The target is a GIY-YIG domain-containing protein from Firmicutes bacterium HGW-Firmicutes-9. The site is a largely acidic helix, together with a nearby strand and loops, and the binder is an antibody Fv.

Target sequence: MKPQNKKDLITAYKQRAQIGGIYAVTNTQTGKSLVLASADIGGIRKRYEFSVLTGGCFHPKLQQDANQFGSGAFSFAVLEEMEKKATQTDREFMDDLEVLLSLWLEKYDPATLY

Starting design: VH: QVQLQESGAEVMKPGASVKISCKATGYIFTESYTEWVKQRPGHGLEWIGEIEDEEGENYYNEKFKGKATFTADTSSNTAYMQLSSLTSEDSAVYYCARREFGKVYWGQGTTLTVSS VL: DIELTQSPATLSVTPGDSVSLSCRASQSVKNKLHWYQQKSHESPRLLIKYNHLIQSGIPSRFSGSGSGTDFTLSINSVETEDFGMYFCQQHAGEDSTFGGGTKLEIK

Structure prediction before any mutation:
């Protein structure tokens, strides 16, 4: 076991290439999408996959449709990835992702967003 | 959707310490920061610092190093700020703010009165 | 130590007027400047992030302009609900700072 505790694990994680991005969870029955950012796109994908496996709901905004159509009615797609630069603080990276998210949201008809 | 509840008003003596809590409830998403802000009449808003919930790293305004200490309890979604060696200059309203992607939530403020 | 200077300190206007509130930084903050409104006895409310991203639920009469060291919050046709304090915040460096505020009050 390489890491000894949560702090060691977090430190090792920070030293790897950190890939964030913008993703969408789409109701395949209605075409409505939930578009979000994450600083760890791989982690958020795993969280989504776990919600499907357990029959849970990935996000509260999806709860009503998850009840109506089932948790398997959604799809997950990465819209754009962003690598954190070694010269960025975590806050600077989060700021860039938030701006990128705003640009992606502008591309959607608001009526098709959760 | 997320609500922040700060601990109640405090009346303290000079030299004491106080710990202010900021509990997040509702639908909590990962990847957030908690900021702390001081407000005194006539002094506007002062940024005390921030704690990165996911990583536990703290950033302090130089003016508050040694005065403020941030901690967090991720299992209860609660951030804490301890103020030490209280003086009358510490009398203020203290806000916490939780920053998530696309959203910022503010606590209701905690009034601290330090009097002899 | 980036200082933010807001002017004017007080701005007295009649509903329907259009106003501009200034925030000047002692050194460049790029676009890392945010605008807040605070009404009496309330928590601050974020209006504009990164100088130009109007937040959800904020009326379109609010806009931000400028860059680097000189920033302006514009309110097109002030409504009675807009009176209160306005603060700018920068977070370009390790520390964040707020401006001293502009009070927008009814004439």
């Amino acid at each position: 076991m390489k890491p000894q505790n949560k702090k060691d694990l977090i430190t090792a994680y920070k030293q790897r290439a950190q890939i964030g991005g913008i993703y969408a969870v789409t109701n395949t029955q209605t075409g409505k999408s939930l578009v979000l950012a994450s600083a760890d796109i791989g982690g958020i994908r795993k969280r989504y996959e776990f919600s499907v496996l357990t029959g849970g709901c990935f996000h509260p905004k999806l709860q009503q449709d998850a009840n109506q159509f089932g948790s398997g009615a959604f799809s997950f797609a990465v819209l754009e990835e962003m690598e954190k630069k070694a010269t960025q603080t975590d806050r600077e990276f989060m700021d860039d992702l938030e701006v990128l998210l705003s640009l992606w949201l502008e591309k959607y008809d608001p009526a098709t967003l959760y | 959707q997320v609500q922040l509840q700060e601990s109640g008003a405090e009346v303290m003596k000079p030299g004491a310490s106080v710990k202010i809590s900021c509990k997040a409830t509702g639908y909590i998403f990962t990847e957030s920061y908690t900021e702390w802000v001081k407000q005194r009449p006539g002094h506007g808003l002062e940024w005390i610092g921030e704690i990165e919930d996911e990583e536990g790293e703290n950033y302090y305004n130089e003016k508050f190093k040694g005065k403020a200490t941030f901690t967090a309890d991720t299992s209860s979604n609660t951030a804490y700020m301890q103020l030490s060696s209280l003086t009358s200059e510490d009398s203020a309203v203290y806000y916490c703010a939780r920053r998530e992607f696309g959203k910022v939530y503010w606590g209701q403020g905690t009034t601290l009165t330090v009097s002899s | 130590d980036i200082e933010l200077t807001q002017s004017p300190a007080t701005l007295s206007v009649t509903p329907g007027d259009s106003v501009s509130l200034s925030c000047r930084a002692s050194q460049s903050v790029k676009n890392k400047l945010h605008w807040y409104q605070q009404k009496s006895h309330e928590s601050p409310r974020l209006l504009i992030k990164y100088n130009h991203l109007i937040q959800s639920g904020i009326p379109s009469r609010f806009s931000g302009s400028g860059s680097g060291t000189d920033f302006t919050l514009s309110i097109n046709s002030v409504e009675t609900e807009d009176f209160g304090m306005y603060f700018c915040q920068q977070h370009a460096g390790e520390d964040s700072t707020f401006g001293g505020g502009t009070k927008l009050e009814i004439k």

Numbering runs sequentially along each chain; binder residues carry VH or VL, and all others are the target's. Every structure and outcome here is computed, and none has been confirmed by experiment.

At the start, VH Tyr33 and VH Phe101 lie against target Met94, VH Glu50 pairs with Arg91, and VH Arg99 bridges to Asp95 and Glu98. Each mutant is compared with its parent, the best design so far.

## Mutant 1

In terms of predicted binding, VL Asn31Tyr + Glu94Asn + Asp95Ser is an improvement over the starting design and becomes the parent. VL Tyr31 reaches the helix as the asparagine did not, hydrogen-bonding to target Asp96 and resting on Val99. VL 94 trades a backbone hydrogen bond to Arg91 for a brush with Thr89, while VL 95 stays out of contact. Elsewhere, VH Glu35 gains a salt bridge to Arg91. The tyrosine plausibly helps, but so might shedding two negative charges near an acidic helix.

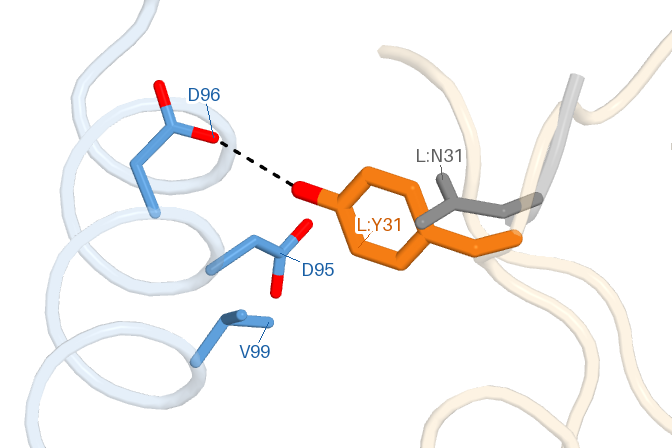
VL Asn31Tyr, with the old side chain gray, the new one orange, and target Asp95, Asp96 and Val99 blue. Throughout, dashed lines are the polar contacts of just the one model drawn; a bond that most other predictions lack is treated as absent in the text.

## Mutant 2

With VH Phe101Leu + Gly102Asn in place, the target is predicted to be engaged worse than by the parent. Leucine keeps the ring's neighbours, including target Met94 and Leu97, though it may fill the space less well. VH 102 loses its backbone hydrogen bond to Glu98, and the asparagine only grazes Leu36, Ala37 and Leu101.

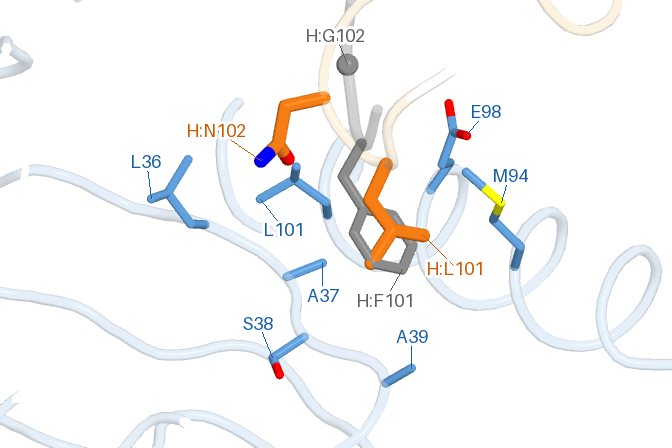
VH Phe101Leu + Gly102Asn with target Leu36, Ala37, Met94 and Glu98.

## Mutant 3

Per the model, binding after VH Thr30Ser + VL Gly93Ala moves downward. Serine fails to keep the threonine's hydrogen bond to target Arg47, and neighbouring VH Glu31 lets go of Ser38 and Asp40. The alanine adds only a faint contact with Thr89, so loosening of the first VH loop is the more visible cost.

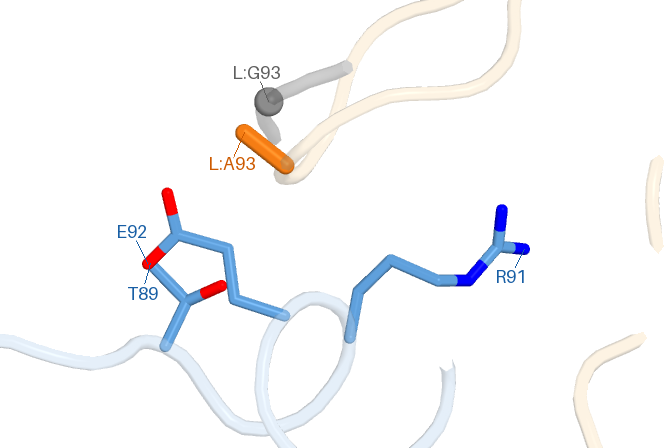
VL Gly93Ala with target Thr89, Arg91 and Glu92.

## Mutant 4

For predicted binding, VH Tyr33Gly + Glu52Gln + Phe101Leu is a large step backward. The Fv can no longer be placed reliably. In the parent, VH Tyr33 covers target Asp90, Arg91 and Met94, and glycine removes that whole surface. Neutralising VH Glu52 beside Asp90 looks harmless, and the leucine allowed a defined complex in mutant 2, so suspicion falls on the missing tyrosine.

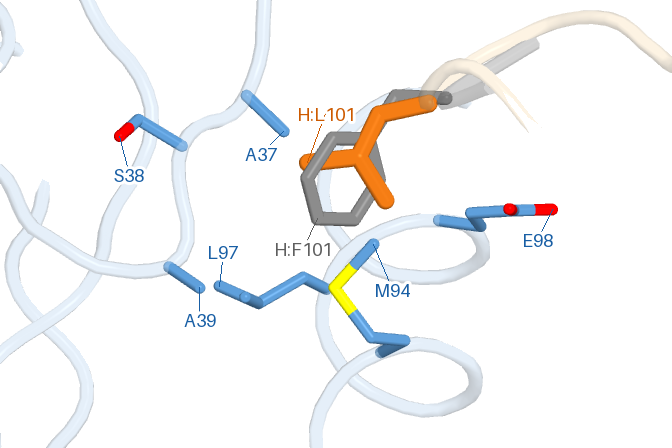
VH Phe101Leu with target Ala37, Met94, Leu97 and Glu98.

## Mutant 5

With VH Thr30Ala + VL Tyr50Gln, modelled engagement is poorer than the parent's. Alanine cannot make the hydrogen bond to target Arg47. Glutamine still bonds to Glu98 and the backbone of Asp95, but lacks the ring's broad contact with Glu98 and Val99. Either loss could matter.

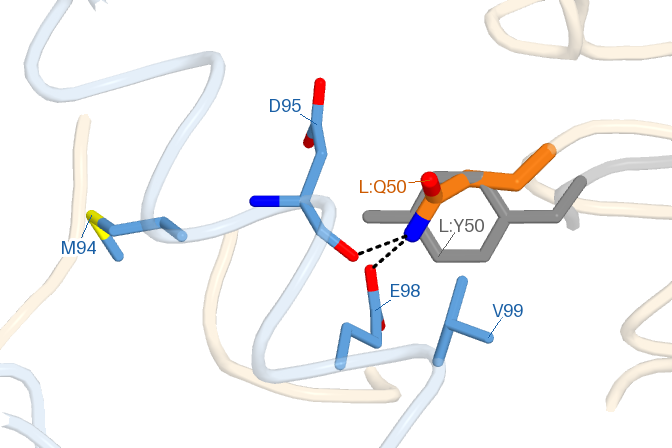
VL Tyr50Gln with target Asp95, Glu98 and Val99.

## Mutant 6

Computed binding after VH Tyr33Ser + Glu35Asn drops steeply. The edits remove the ring over target Met94 and a carboxylate paired with Arg91, and no dependable docking remains. This is the second collapse to accompany a small residue at VH 33.

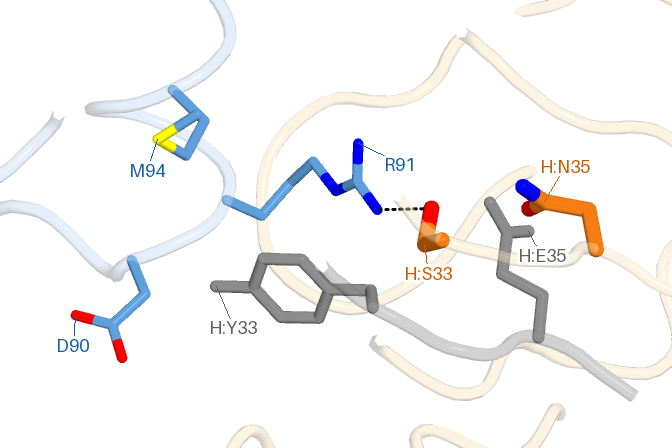
VH Tyr33Ser + Glu35Asn with target Asp90, Arg91 and Met94.

## Mutant 7

VH Tyr27Gln + VL Tyr31His + VL Tyr50Glu is a step backward in predicted binding. VH Gln27 stays against target Pro60 but loses a hydrogen bond to the Phe58 backbone, and VL His31 gives up Asp96 and Val99. VL Glu50 sets a negative charge beside Asp95, where repulsion is likely. New bonds elsewhere, including a salt bridge from VL Lys49 to Asp95, apparently do not compensate.

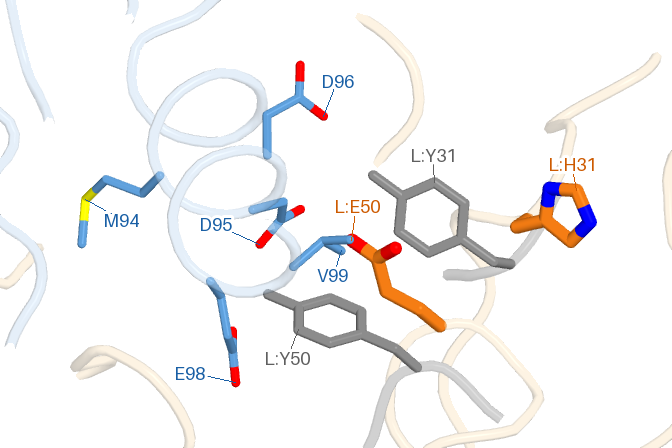
VL Tyr31His + Tyr50Glu with target Asp95, Asp96, Glu98 and Val99.

## Mutant 8

With VH Glu31His + Tyr33Asn in place, the target is expected to be engaged far worse. The parent's VH Glu31 hydrogen-bonds to target Ser38 and the backbone of Ala39 and Asp40, while VH Tyr33 holds the helix. Disturbing both footholds may explain why the mutant has no trustworthy orientation.

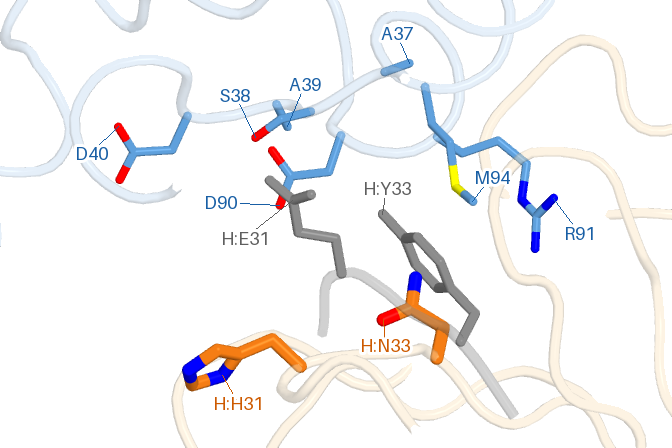
VH Glu31His + Tyr33Asn laid onto the parent's pose, with target Ser38, Asp40, Arg91 and Met94.

## Mutant 9

In the model, VH Glu100Asp + VL His91Thr moves binding downward. VH 100 is peripheral with either acid. VL Thr91 gains a hydrogen bond to target Asp95 but loses the histidine's bond to Arg91, and VH Tyr33 and VH Glu35 lose their bonds to that arginine too. New backbone bonds to it from VL Gly93 and VL Asn94 seem a poor exchange.

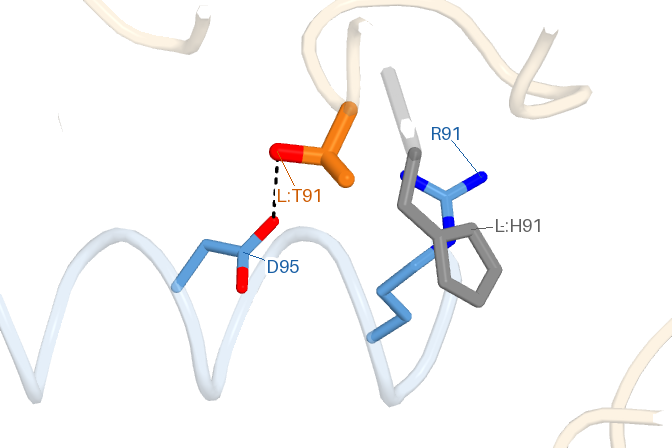
VL His91Thr with target Arg91 and Asp95.

## Mutant 10

In predicted binding, VH Arg99Tyr + VL Gly93Pro is a major setback. The complex becomes too uncertain to read. Tyrosine cannot replace the arginine's salt bridges to target Asp95 and Glu98, an obvious candidate cause, although proline may also distort the VL loop beside Arg91 and Glu92.

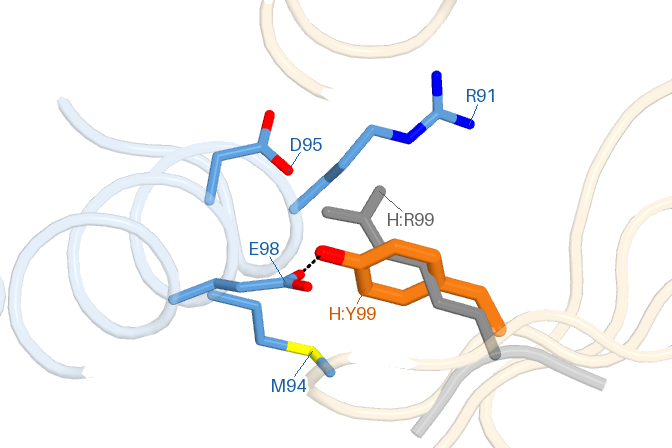
VH Arg99Tyr with target Arg91, Met94, Asp95 and Glu98.

## Mutant 11

With VH Glu100Asp + Gly102Glu, the target is predicted to be engaged better, and both edits carry forward. In place of glycine's backbone bond to target Glu98, the glutamate lies along Leu36, hydrogen-bonds to His59 and forms a salt bridge with Lys61. VH Asp100 remains marginal, so reaching this basic patch is the likelier explanation, though neither edit is tested alone.

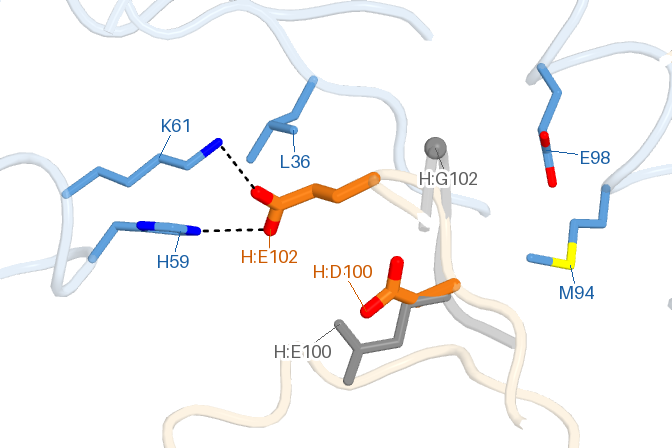
VH Glu100Asp + Gly102Glu with target Leu36, His59, Lys61 and Glu98.

## Mutant 12

Modelled binding after VH Lys103Gly + VL Ile54Arg moves upward, making this the parent. Neither position holds the target before or after, so their own contacts offer no explanation. The effect may be indirect, since VH Phe29 now settles against target Arg47 and VH Glu102 against His59.

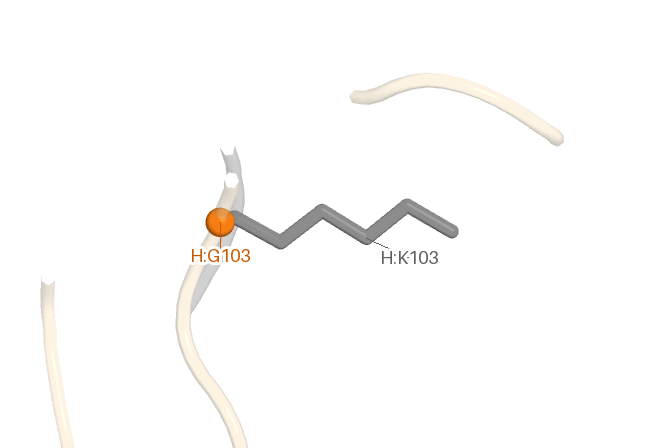
VH Lys103Gly, with no target residue near enough to draw.

## Mutant 13

VH Tyr33Phe + Glu35Tyr is neither a gain nor a loss in predicted binding, and the parent stays. Phenylalanine keeps the contact with target Met94 and adds Asp90 and Arg91, while VH 35 gives up its salt bridge to Arg91. Set beside the collapses with glycine, serine and asparagine, this suggests that VH 33 needs its ring more than its hydroxyl.

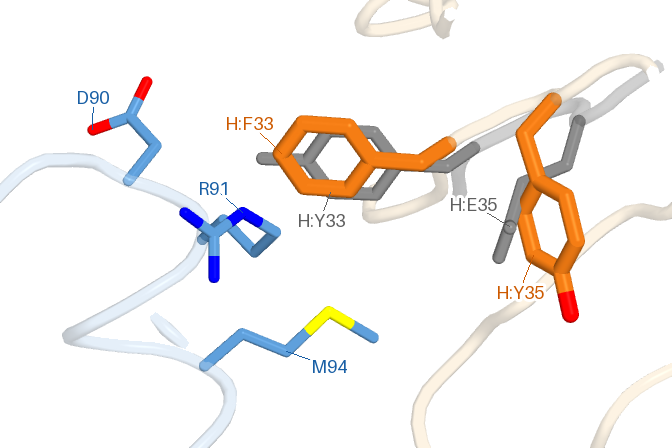
VH Tyr33Phe + Glu35Tyr with target Asp90, Arg91 and Met94.

## Mutant 14

With VH Tyr27Leu + VL Tyr31Gln + VL Ala92Ser, computed engagement is worse than the parent's. Leucine retains target Pro60 but not His59, glutamine loses Asp96 and Val99, and serine drops a glancing contact with Glu92. As in mutant 7, smaller side chains seem unable to cover what these two tyrosines do.

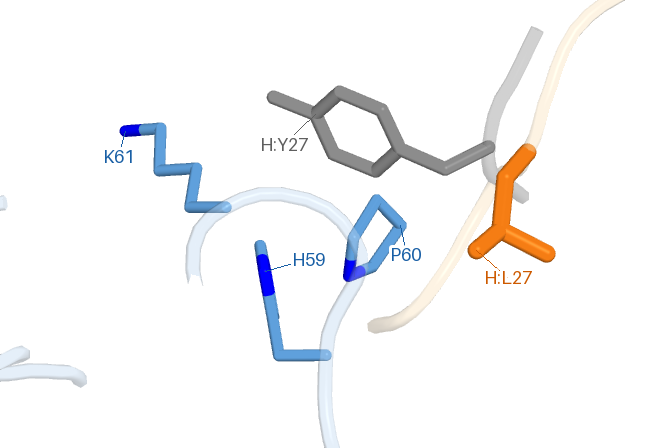
VH Tyr27Leu with target His59, Pro60 and Lys61.

## Mutant 15

Per the model, binding falls after VH Glu31Met + VL Leu53Glu. Methionine lies against target Ala39, Asp90 and Met94 but forfeits hydrogen bonds to Ser38 and the Ala39 backbone, which probably suit a polar partner better. VL 53 still meets Ser102, now bringing a negative charge toward an acidic helix.

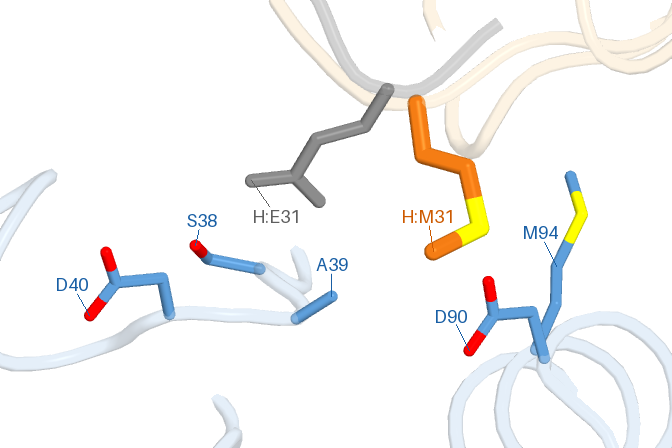
VH Glu31Met with target Ser38, Ala39, Asp90 and Met94.

## Mutant 16

In terms of predicted binding, VH Phe29Leu + VH Glu50Gln + VL Asn94Val is a long step backward. The Fv shifts on the target, and none of the new residues makes a lasting contact. Gone are the ring against target Arg47 and His59, a salt bridge to Arg91 and a light touch on Thr89. The first two look more costly, but cannot be separated.

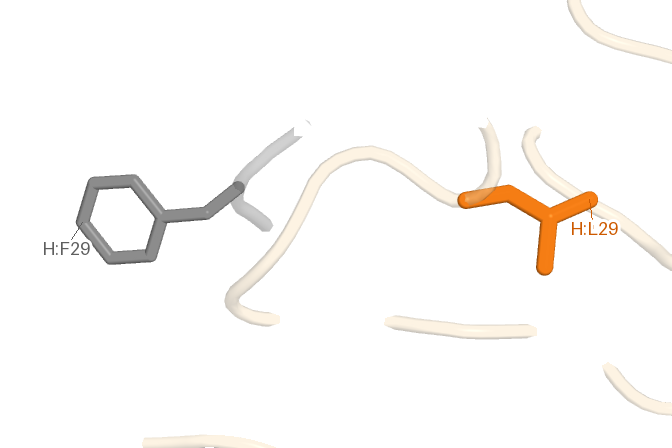
VH Phe29Leu, with the parent laid onto the new pose and no target residue near enough to draw.

## The final design

The best design is mutant 12, with a confidently modelled interface and far better predicted binding than the start. It carries VH Glu100Asp + Gly102Glu + Lys103Gly and VL Asn31Tyr + Ile54Arg + Glu94Asn + Asp95Ser.

Final sequence: VH: QVQLQESGAEVMKPGASVKISCKATGYIFTESYTEWVKQRPGHGLEWIGEIEDEEGENYYNEKFKGKATFTADTSSNTAYMQLSSLTSEDSAVYYCARRDFEGVYWGQGTTLTVSS VL: DIELTQSPATLSVTPGDSVSLSCRASQSVKYKLHWYQQKSHESPRLLIKYNHLRQSGIPSRFSGSGSGTDFTLSINSVETEDFGMYFCQQHAGNSSTFGGGTKLEIK

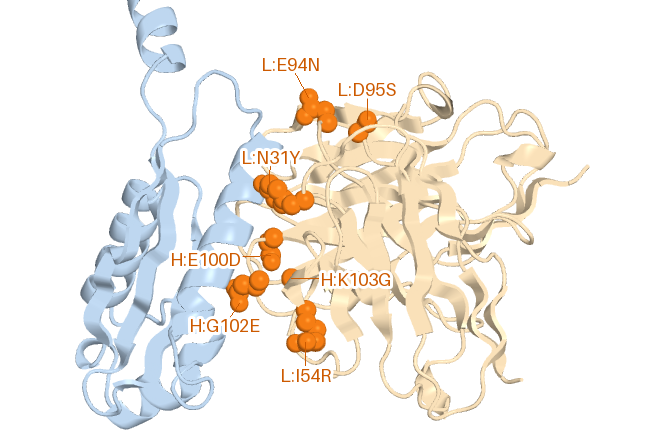
The final complex, with the target pale blue, the binder pale orange and side chains that differ from the start as orange spheres.

## What this target wants

The predictions favor aromatic side chains along the helix: tyrosine or phenylalanine at VH 33 and phenylalanine at VH 101 around target Met94, and tyrosines at VL 31 and VL 50, which both cover Val99 and hydrogen-bond to nearby acids. Rings at VH 27 and VH 29 extend the interface over His59.

They also favor charges matched patch by patch. VH Arg99, VL Lys32 and VL Lys49 meet the acidic Asp95 and Glu98, while VH Glu50 and VL His91 hold Arg91; the extra bridge from VH Glu35 appears dispensable. Away from that helix, glutamate at VH 102 reaches Lys61, and glutamate at VH 31 bonds to Ser38 and Ala39.

The predictions disfavor small residues at VH 33, loss of charge at VH 99 or VH 50, replacement of VH Thr30, and acids at VL 50 or VL 53. Every mutant combines edits, so each of these preferences is an inference, best supported for the ring at VH 33.